Changes to a minibinder against Flavobacterium TonB

The target was the energy transducer TonB from Flavobacterium.

Target sequence: MKSVFTFFALLLVLNSFSQTTNEPAIDRHNSEPVVVQPTVVEVSDFDEDLILPYAFIDKTPSFVNCKYTTETENKACFHEKLQEHIKKHLKYPKAAKQNKVEAKAIVQFEISKEGNITNLKTKIKATNQDFYTLFEEEAIRIISKLPKFIPGEQKGKIVAVRYASIITFSLTDK

Starting binder sequence: SYYYMELFLFYFDSEEEAEEFIEGLAEEVSKDEEIGEKLSKLSEEERYHVLFLFFMELIPGYSFNQ

Folding the sequences together gives this model.
Amino acid sequence: MKSVFTFFALLLVLNSFSQTTNEPAIDRHNSEPVVVQPTVVEVSDFDEDLILPYAFIDKTPSFVNCKYTTETENKACFHEKLQEHIKKHLKYPKAAKQNKVEAKAIVQFEISKEGNITNLKTKIKATNQDFYTLFEEEAIRIISKLPKFIPGEQKGKIVAVRYASIITFSLTDK
Amino acid sequence: SYYYMELFLFYFDSEEEAEEFIEGLAEEVSKDEEIGEKLSKLSEEERYHVLFLFFMELIPGYSFNQ
Repeated sequence: MKSVFTFFALLLVLNSFSQTTNEPAIDRHNSEPVVVQPTVVEVSDFDEDLILPYAFIDKTPSFVNCKYTTETENKACFHEKLQEHIKKHLKYPKAAKQNKVEAKAIVQFEISKEGNITNLKTKIKATNQDFYTLFEEEAIRIISKLPKFIPGEQKGKIVAVRYASIITFSLTDK
Repeated sequence: SYYYMELFLFYFDSEEEAEEFIEGLAEEVSKDEEIGEKLSKLSEEERYHVLFLFFMELIPGYSFNQ
């Protein structure tokens, strides 16, 4: 088996390649980042534009109609309401249904500090890839109809949050 | 059986292959002590979800193919 580290090294090299031509920051490798090890500067003060993974934060975003007392309950409610939203709004693309094409879609998005969906991205696996765009457009439409959320919080500050989910297009009982 | 494992199955042919990759990814991102601490406190579902979000940030040109 190829090493997972070889795979990651390849990805990191590509990122470094795009940086090396613009930034002669070789001098910045003077180990300065090592000195910044919380020398009293709170990271949150410099990282107000950070976008954190959903499960990493103190208070995850919420649908306004979720009732919960713990964060575990909030996360469960968010997942449940998201699935209910998908089910309620999903309109099977007509041409795909007529041709019996099925699909699954990854949707990845951010929930902003204002509680809005931003930076929505999709990936589609369809049983016939000629229908890719139809499923992509429907996945985008479904997520775009999400209501405004209560935003996430980290260390008492409102933060943007990254999330991913799956939308399934099935013509048979799942 | 885990909902967020299915995200990885877009990229891997089996849960076994995905688990092997996920273990390596977790080890790599846990080189940052704060990240490793947070990962250790997550449920398995949450761990899959967070690691998938890291995975997506590491893939060059991973704007979801159309």

All structures and effects on binding described here were computed with a model, not measured.

1. The first step changed the starting binder by Y11→W, K38→R, L53→F and F55→R. Binder L53 had rested on target P53, R162 and Y163, and K38 had lain against target F56, hydrogen-bonding to its backbone. Y11 had grazed target I106 and K123, while F55 had no stable partner. Predicted binding was greatly reduced, and the starting design remained the baseline. The variant could not be placed reliably, so no contacts explained the loss.

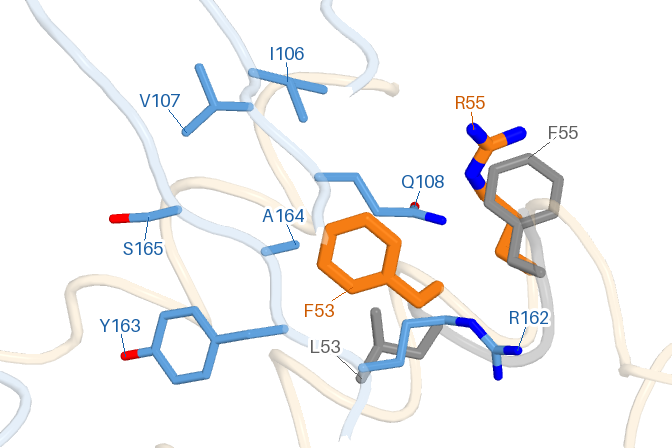
L53→F and F55→R overlaid on the earlier pose near target I106, R162 and Y163, with old side chains gray, new ones orange and target residues blue. The close-ups each come from a single predicted structure, whose polar contacts are dashed; the description keeps to bonds found in a majority of the models.

2. Next came Y4→L, E46→Q and N65→Y. Binder Y4 had hydrogen-bonded to target Y163, E46 had touched target A55 and formed a salt bridge with K75, and N65 had brushed target T122 and K123. The variant badly underperformed in silico and was dropped. No dependable pose emerged, although removing both a hydrogen-bonding hydroxyl and a paired charge may have contributed.

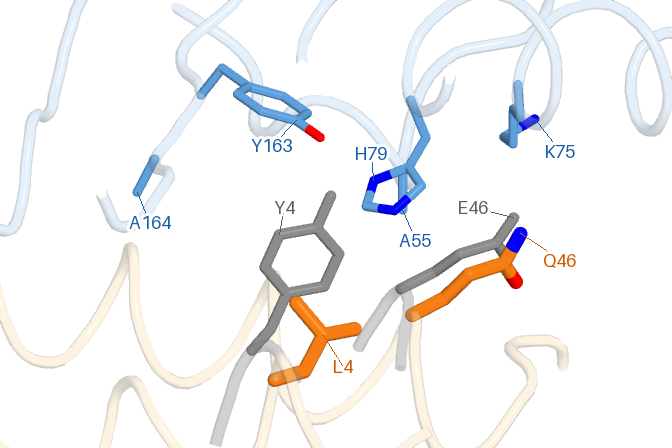
E46→Q and Y4→L, with target A55, K75, H79 and Y163.

3. This step paired L25→V with E46→D. Binder L25, in helix 2, had skimmed target V4, while E46, in helix 4, had met target A55 and K75. Predicted binding was improved, and both changes entered the baseline. In a shifted pose, D46 kept the salt bridge and also packed against K75, whereas V25 only grazed target F8. The shorter acid may have fitted the lysine more snugly, but neither change was tested alone.

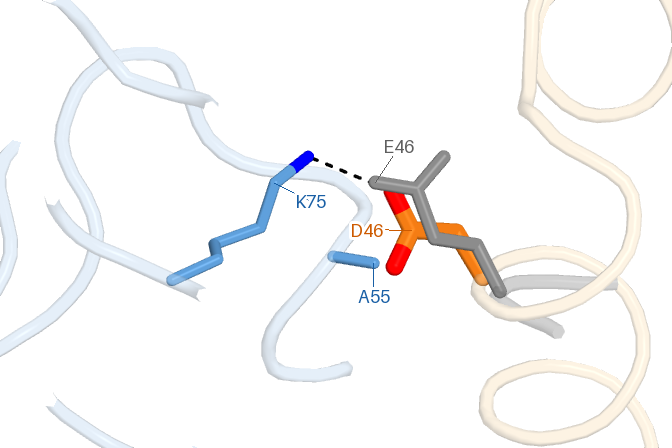
E46→D beside target A55 and K75.

4. The changes here were F54→Y and Q66→N. Binder F54 had leaned on target F56, and the terminal Q66 had made no lasting contact. Predicted binding was essentially unchanged, so the baseline stood. The new tyrosine reached target P53 as well as F56, which suggested that either aromatic ring suited this nonpolar patch.

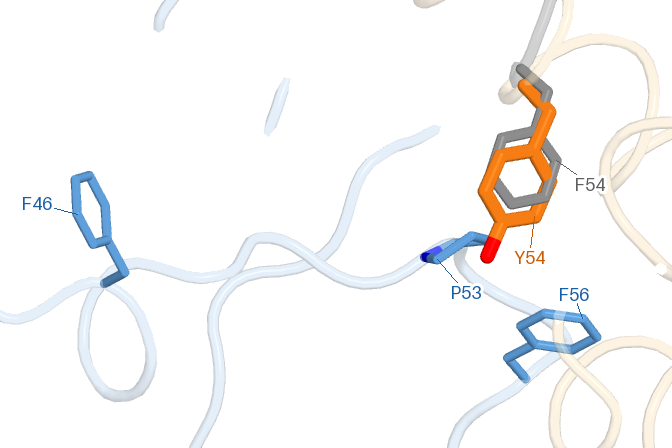
F54→Y with target F46, P53 and F56.

5. Q66→N was then combined with E6→Q, in helix 1, where binder E6 had formed a salt bridge with target K104. The pair was expected neither to help nor to hurt and was not kept. Q6 lost the bridge and only brushed target I166, while binder L7 gained packing against target I106 and A164. The bridge appeared dispensable here, or else the new packing offset its loss.

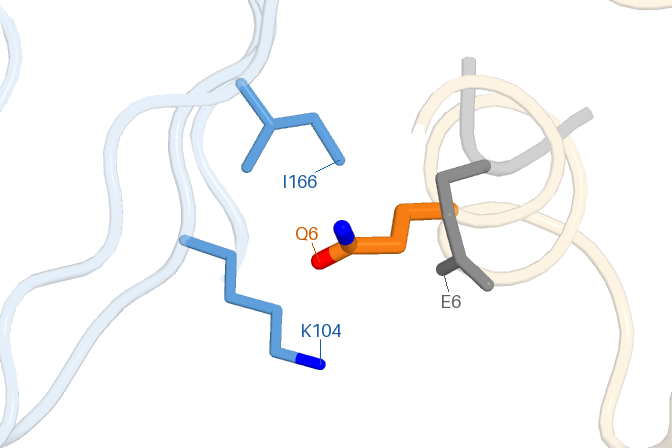
E6→Q with target K104 and I166.

6. Two changes fell in helix 4, D46→I and M56→Y. Binder D46 had engaged target A55 and K75, and M56 had rested on target Q108. They were expected to reduce affinity sharply and were discarded. The tyrosine hydrogen-bonded to Q108 and reached target R162, but I46 retained only a glancing contact with A55, and binder H49 came away from target Y54. Losing the acid opposite K75 plausibly outweighed the gains, though the bulky tyrosine could also have disturbed the pose.

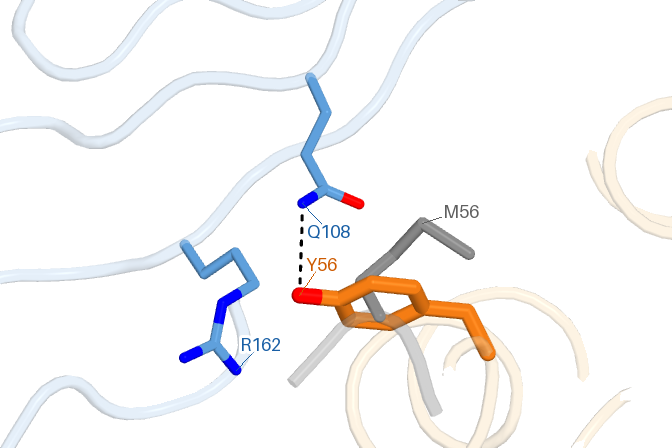
M56→Y with target Q108 and R162.

7. This step combined F21→M, K31→E, F54→Y and Q66→N. Binder F21 had grazed target F8 and F54 had lain against target F56, while K31 and Q66 had no regular partners. The variant outperformed the baseline in silico, and all four changes were carried forward. Binder Y54 again covered target P53 and F56, the other three made no persistent contact, and the E6 salt bridge disappeared. Because F54→Y and Q66→N together had been neutral in step 4, the gain probably required one or both changes in helix 2, at positions 21 and 31. The contacts did not reveal why.

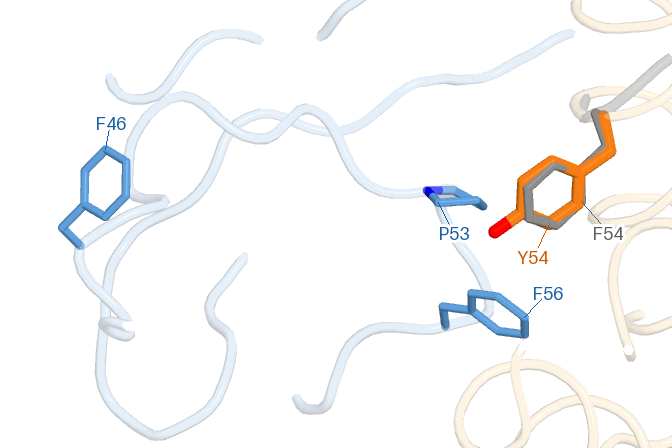
F54→Y alongside target F46, P53 and F56.

8. Next were F10→M, I59→Y and S63→G. Binder F10 had spread over target K104, I106, K123, I124 and K125, its backbone hydrogen-bonding to K125. In the binder's closing loop, I59 had no steady partner and S63 had skimmed target K123. The set was expected to enhance affinity and became the baseline. M10 traded target I124 for A105, binder L9 took over the backbone bond, Y11 settled on target I106, and E6 regained its bridge. Flexible methionine may have let helix 1 seat better, although the loop changes, which added no contacts, could also have contributed.

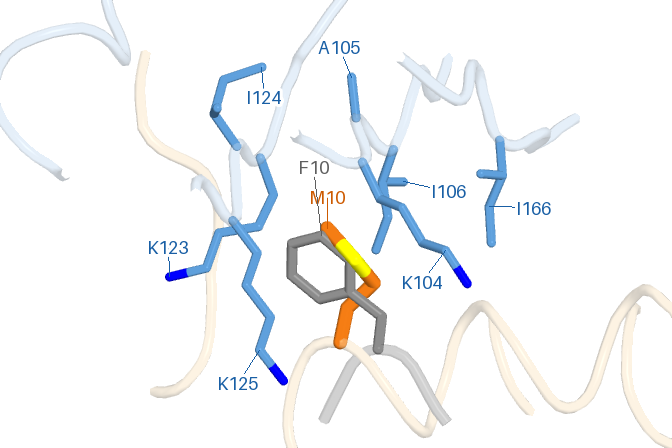
F10→M among target K104, A105, I106, K123 and K125.

9. The changes were E34→Y, E57→M and F64→T. Binder E34 had brushed target K155, E57 had formed a salt bridge with target R162, and F64 had lain across target Q108, K121 and T122. Predicted binding was reduced, and the baseline held. Y34 grazed target Q154, M57 touched R162 without pairing its charge, and T64 disengaged, while binder N65 lost its backbone bond to T122. Either the missing bridge or the loosened tail could have accounted for the decline.

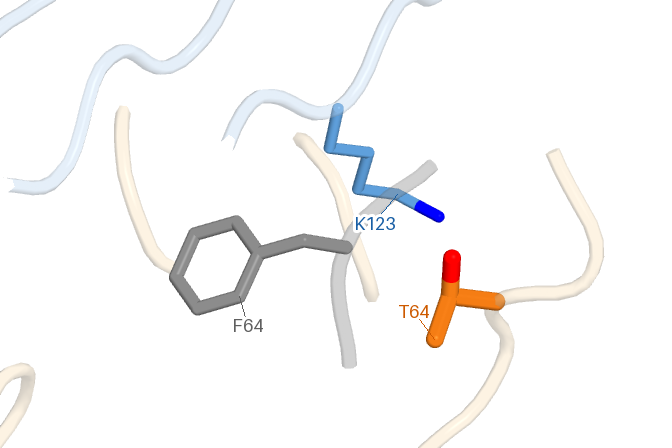
F64→T near target K123, with the old binder overlaid on the new pose.

10. This step made E6→Q, L7→F, Y11→P and I35→V. Binder E6 had contacted target K104 and I166, L7 had sat on target I106 and the A164 to I166 stretch, Y11 on target I106 and K123, and I35 on target F56. The combination was expected to hurt severely and was rejected. F7 and V35 kept their partners, but Q6 lost the bridge, P11 made no stable contact, and binder Y3 lost hydrogen bonds to target Q83 and S165. Since E6→Q had been tolerated earlier, a helix distorted by proline or displaced by the larger F7 seemed the likelier cause.

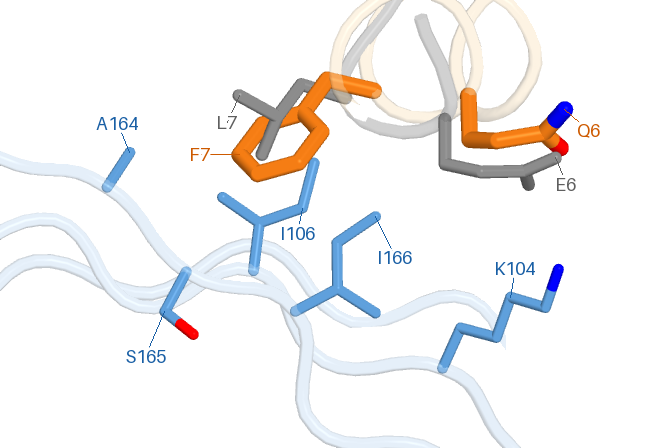
L7→F and E6→Q with target K104, I106, A164, S165 and I166.

11. L39→I was tried with E57→P. Binder L39 had packed against target F56, and E57 had paired with target R162. The variant underperformed in silico and was set aside. I39 still met F56, whereas P57 scarcely reached R162. As in step 9, the decline accompanied loss of this salt bridge, and proline may also have strained the end of helix 4.

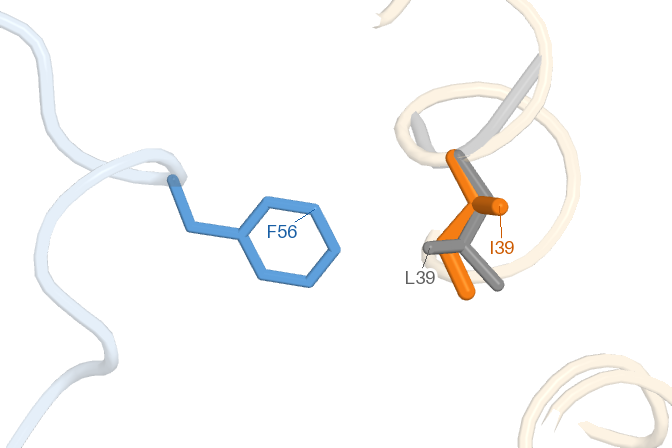
L39→I beside target F56.

12. Then came L39→V, D46→I and F64→E. Binder L39 had touched target F56, D46 had held target A55 and K75, and F64 had covered target Q108, K121 and T122. Predicted binding was much reduced, leaving the baseline in place. V39 stayed on F56, but I46 could not pair with K75, E64 found no stable partner, and binder N65 again lost its bond to T122. This echoed steps 6 and 9, suggesting that the acid at 46 and the ring at 64 mattered.

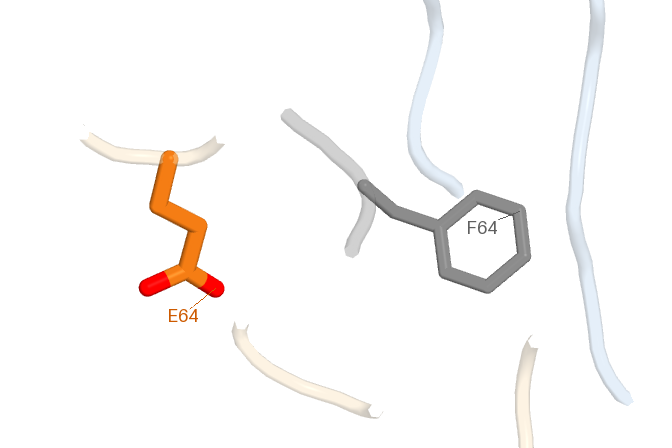
F64→E with the old binder overlaid on the new pose and no target residue near enough to draw.

13. This step paired L7→T with H49→V. Binder L7 had rested on target I106 and A164 to I166, while H49 had packed against target Y54 and Y163 and hydrogen-bonded to the A164 backbone. The pair was expected to reduce affinity greatly and was not retained. T7 kept only I106 and I166, V49 lost the histidine's contacts, and binder Y3 came away from target H79, Q83 and S165. Both replacements were short, β-branched residues that probably could not reach as far across the target strand, and valine had no side-chain group for hydrogen bonding.

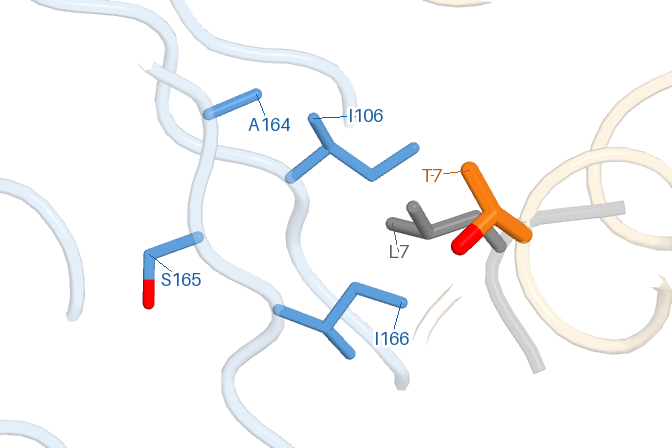
L7→T with target I106, A164, S165 and I166.

14. The changes here were I35→L, L53→F and Y62→P. Binder I35 had leaned on target F56, L53 had nestled among target P53, Q108, R162 and Y163, and Y62 had grazed target K123. The variant underperformed by a wide margin in silico and was dropped. F53 exchanged Q108 for target A164, L35 loosened from F56, and P62 had no lasting contact. Binder Y3 and L7 also lost their hold on target S165, so the larger ring may have nudged helix 1, though it was not tested alone.

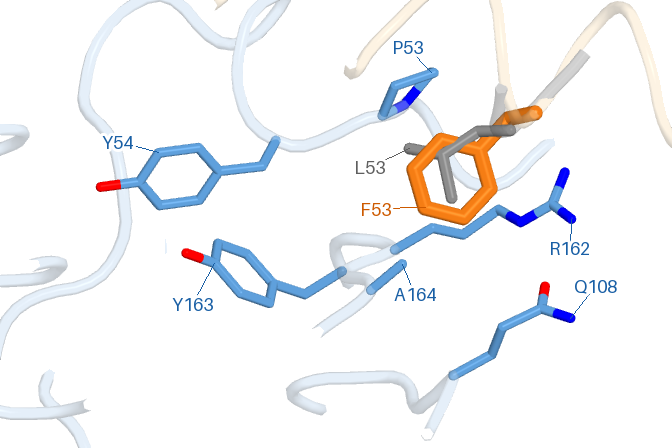
L53→F among target P53, Q108, R162, Y163 and A164.

15. Next were L39→M, L53→W and F64→V. Binder L39 had met target F56, L53 had occupied the site around target P53, Q108, R162 and Y163, and F64 had lain on target Q108, K121 and T122. These changes were expected to hurt substantially, and none was kept. M39 held F56 and W53 added target A164, but V64 disengaged, and binder Y3 and L7 again lost target S165. Every variant with an aromatic residue at 53 had fared poorly, consistent with a site too tight for a ring, although other changes always accompanied it.

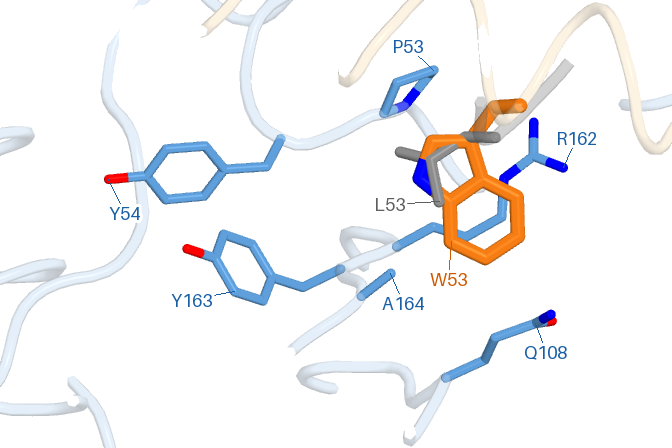
L53→W among target P53, Q108, R162, Y163 and A164.

16. This step made L9→Q and K38→A. The backbone of binder L9 had hydrogen-bonded to target K125, and K38 had packed against target F56 while bonding to its backbone. Predicted binding was reduced, and the baseline stood. A38 still touched F56, but both hydrogen bonds were gone in the shifted pose. Alanine lacked lysine's amino group, while the loss at position 9 probably reflected a movement of the helix.

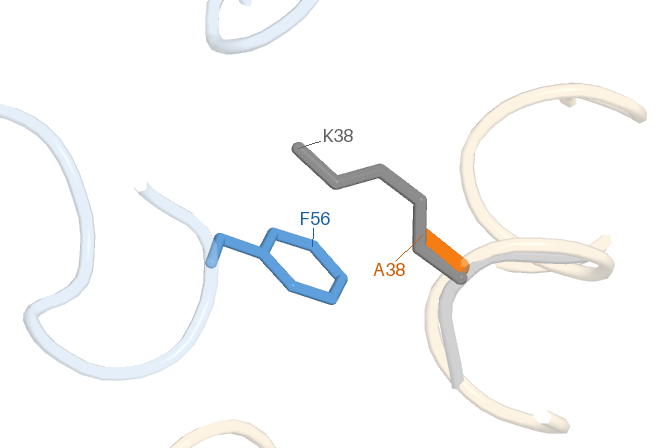
K38→A beside target F56, with the old binder overlaid on the new pose.

The best design came from step 8 and far outperformed the starting binder in silico. It carried F10→M, F21→M, L25→V, K31→E, E46→D, F54→Y, I59→Y, S63→G and Q66→N.

Final binder sequence: SYYYMELFLMYFDSEEEAEEMIEGVAEEVSEDEEIGEKLSKLSEEDRYHVLFLYFMELYPGYGFNN

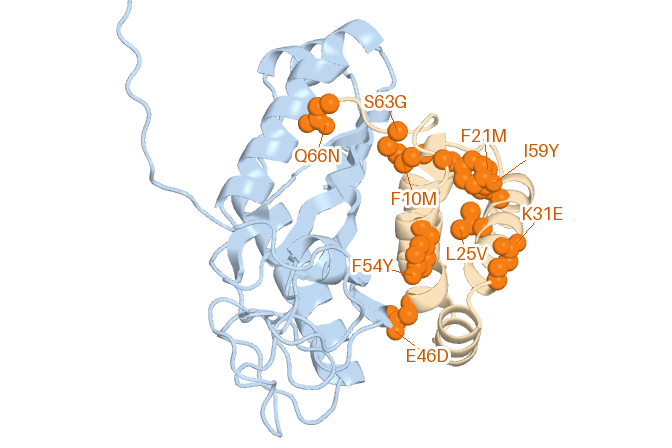
The final complex, with the target pale blue, the binder pale orange and side chains that differ from the start as orange spheres.

Since changes always came in groups, the preferences at single positions remained inferences. Around target P53, A55 and F56, the predictions favored a largely nonpolar cover of binder I35, L39, L42, V50 and an aromatic residue at 54, with K38 bonding to the target backbone. Along the target's strands, they favored hydrogen-bonding rings at binder Y3, Y4 and H49, leucines at 7 and 53, and a design with methionine at 10. They also favored binder D46 and E57 as acids opposite target K75 and R162, and a ring at binder 64 holding the tail by target T122. The acid at binder 6 appeared less important. The changes to avoid, by these predictions, were removing the charge at 46 or 57, putting rings at 7 or 53, shortening 7, 38 or 49, replacing F64 with a small or charged residue, and introducing proline near the interface.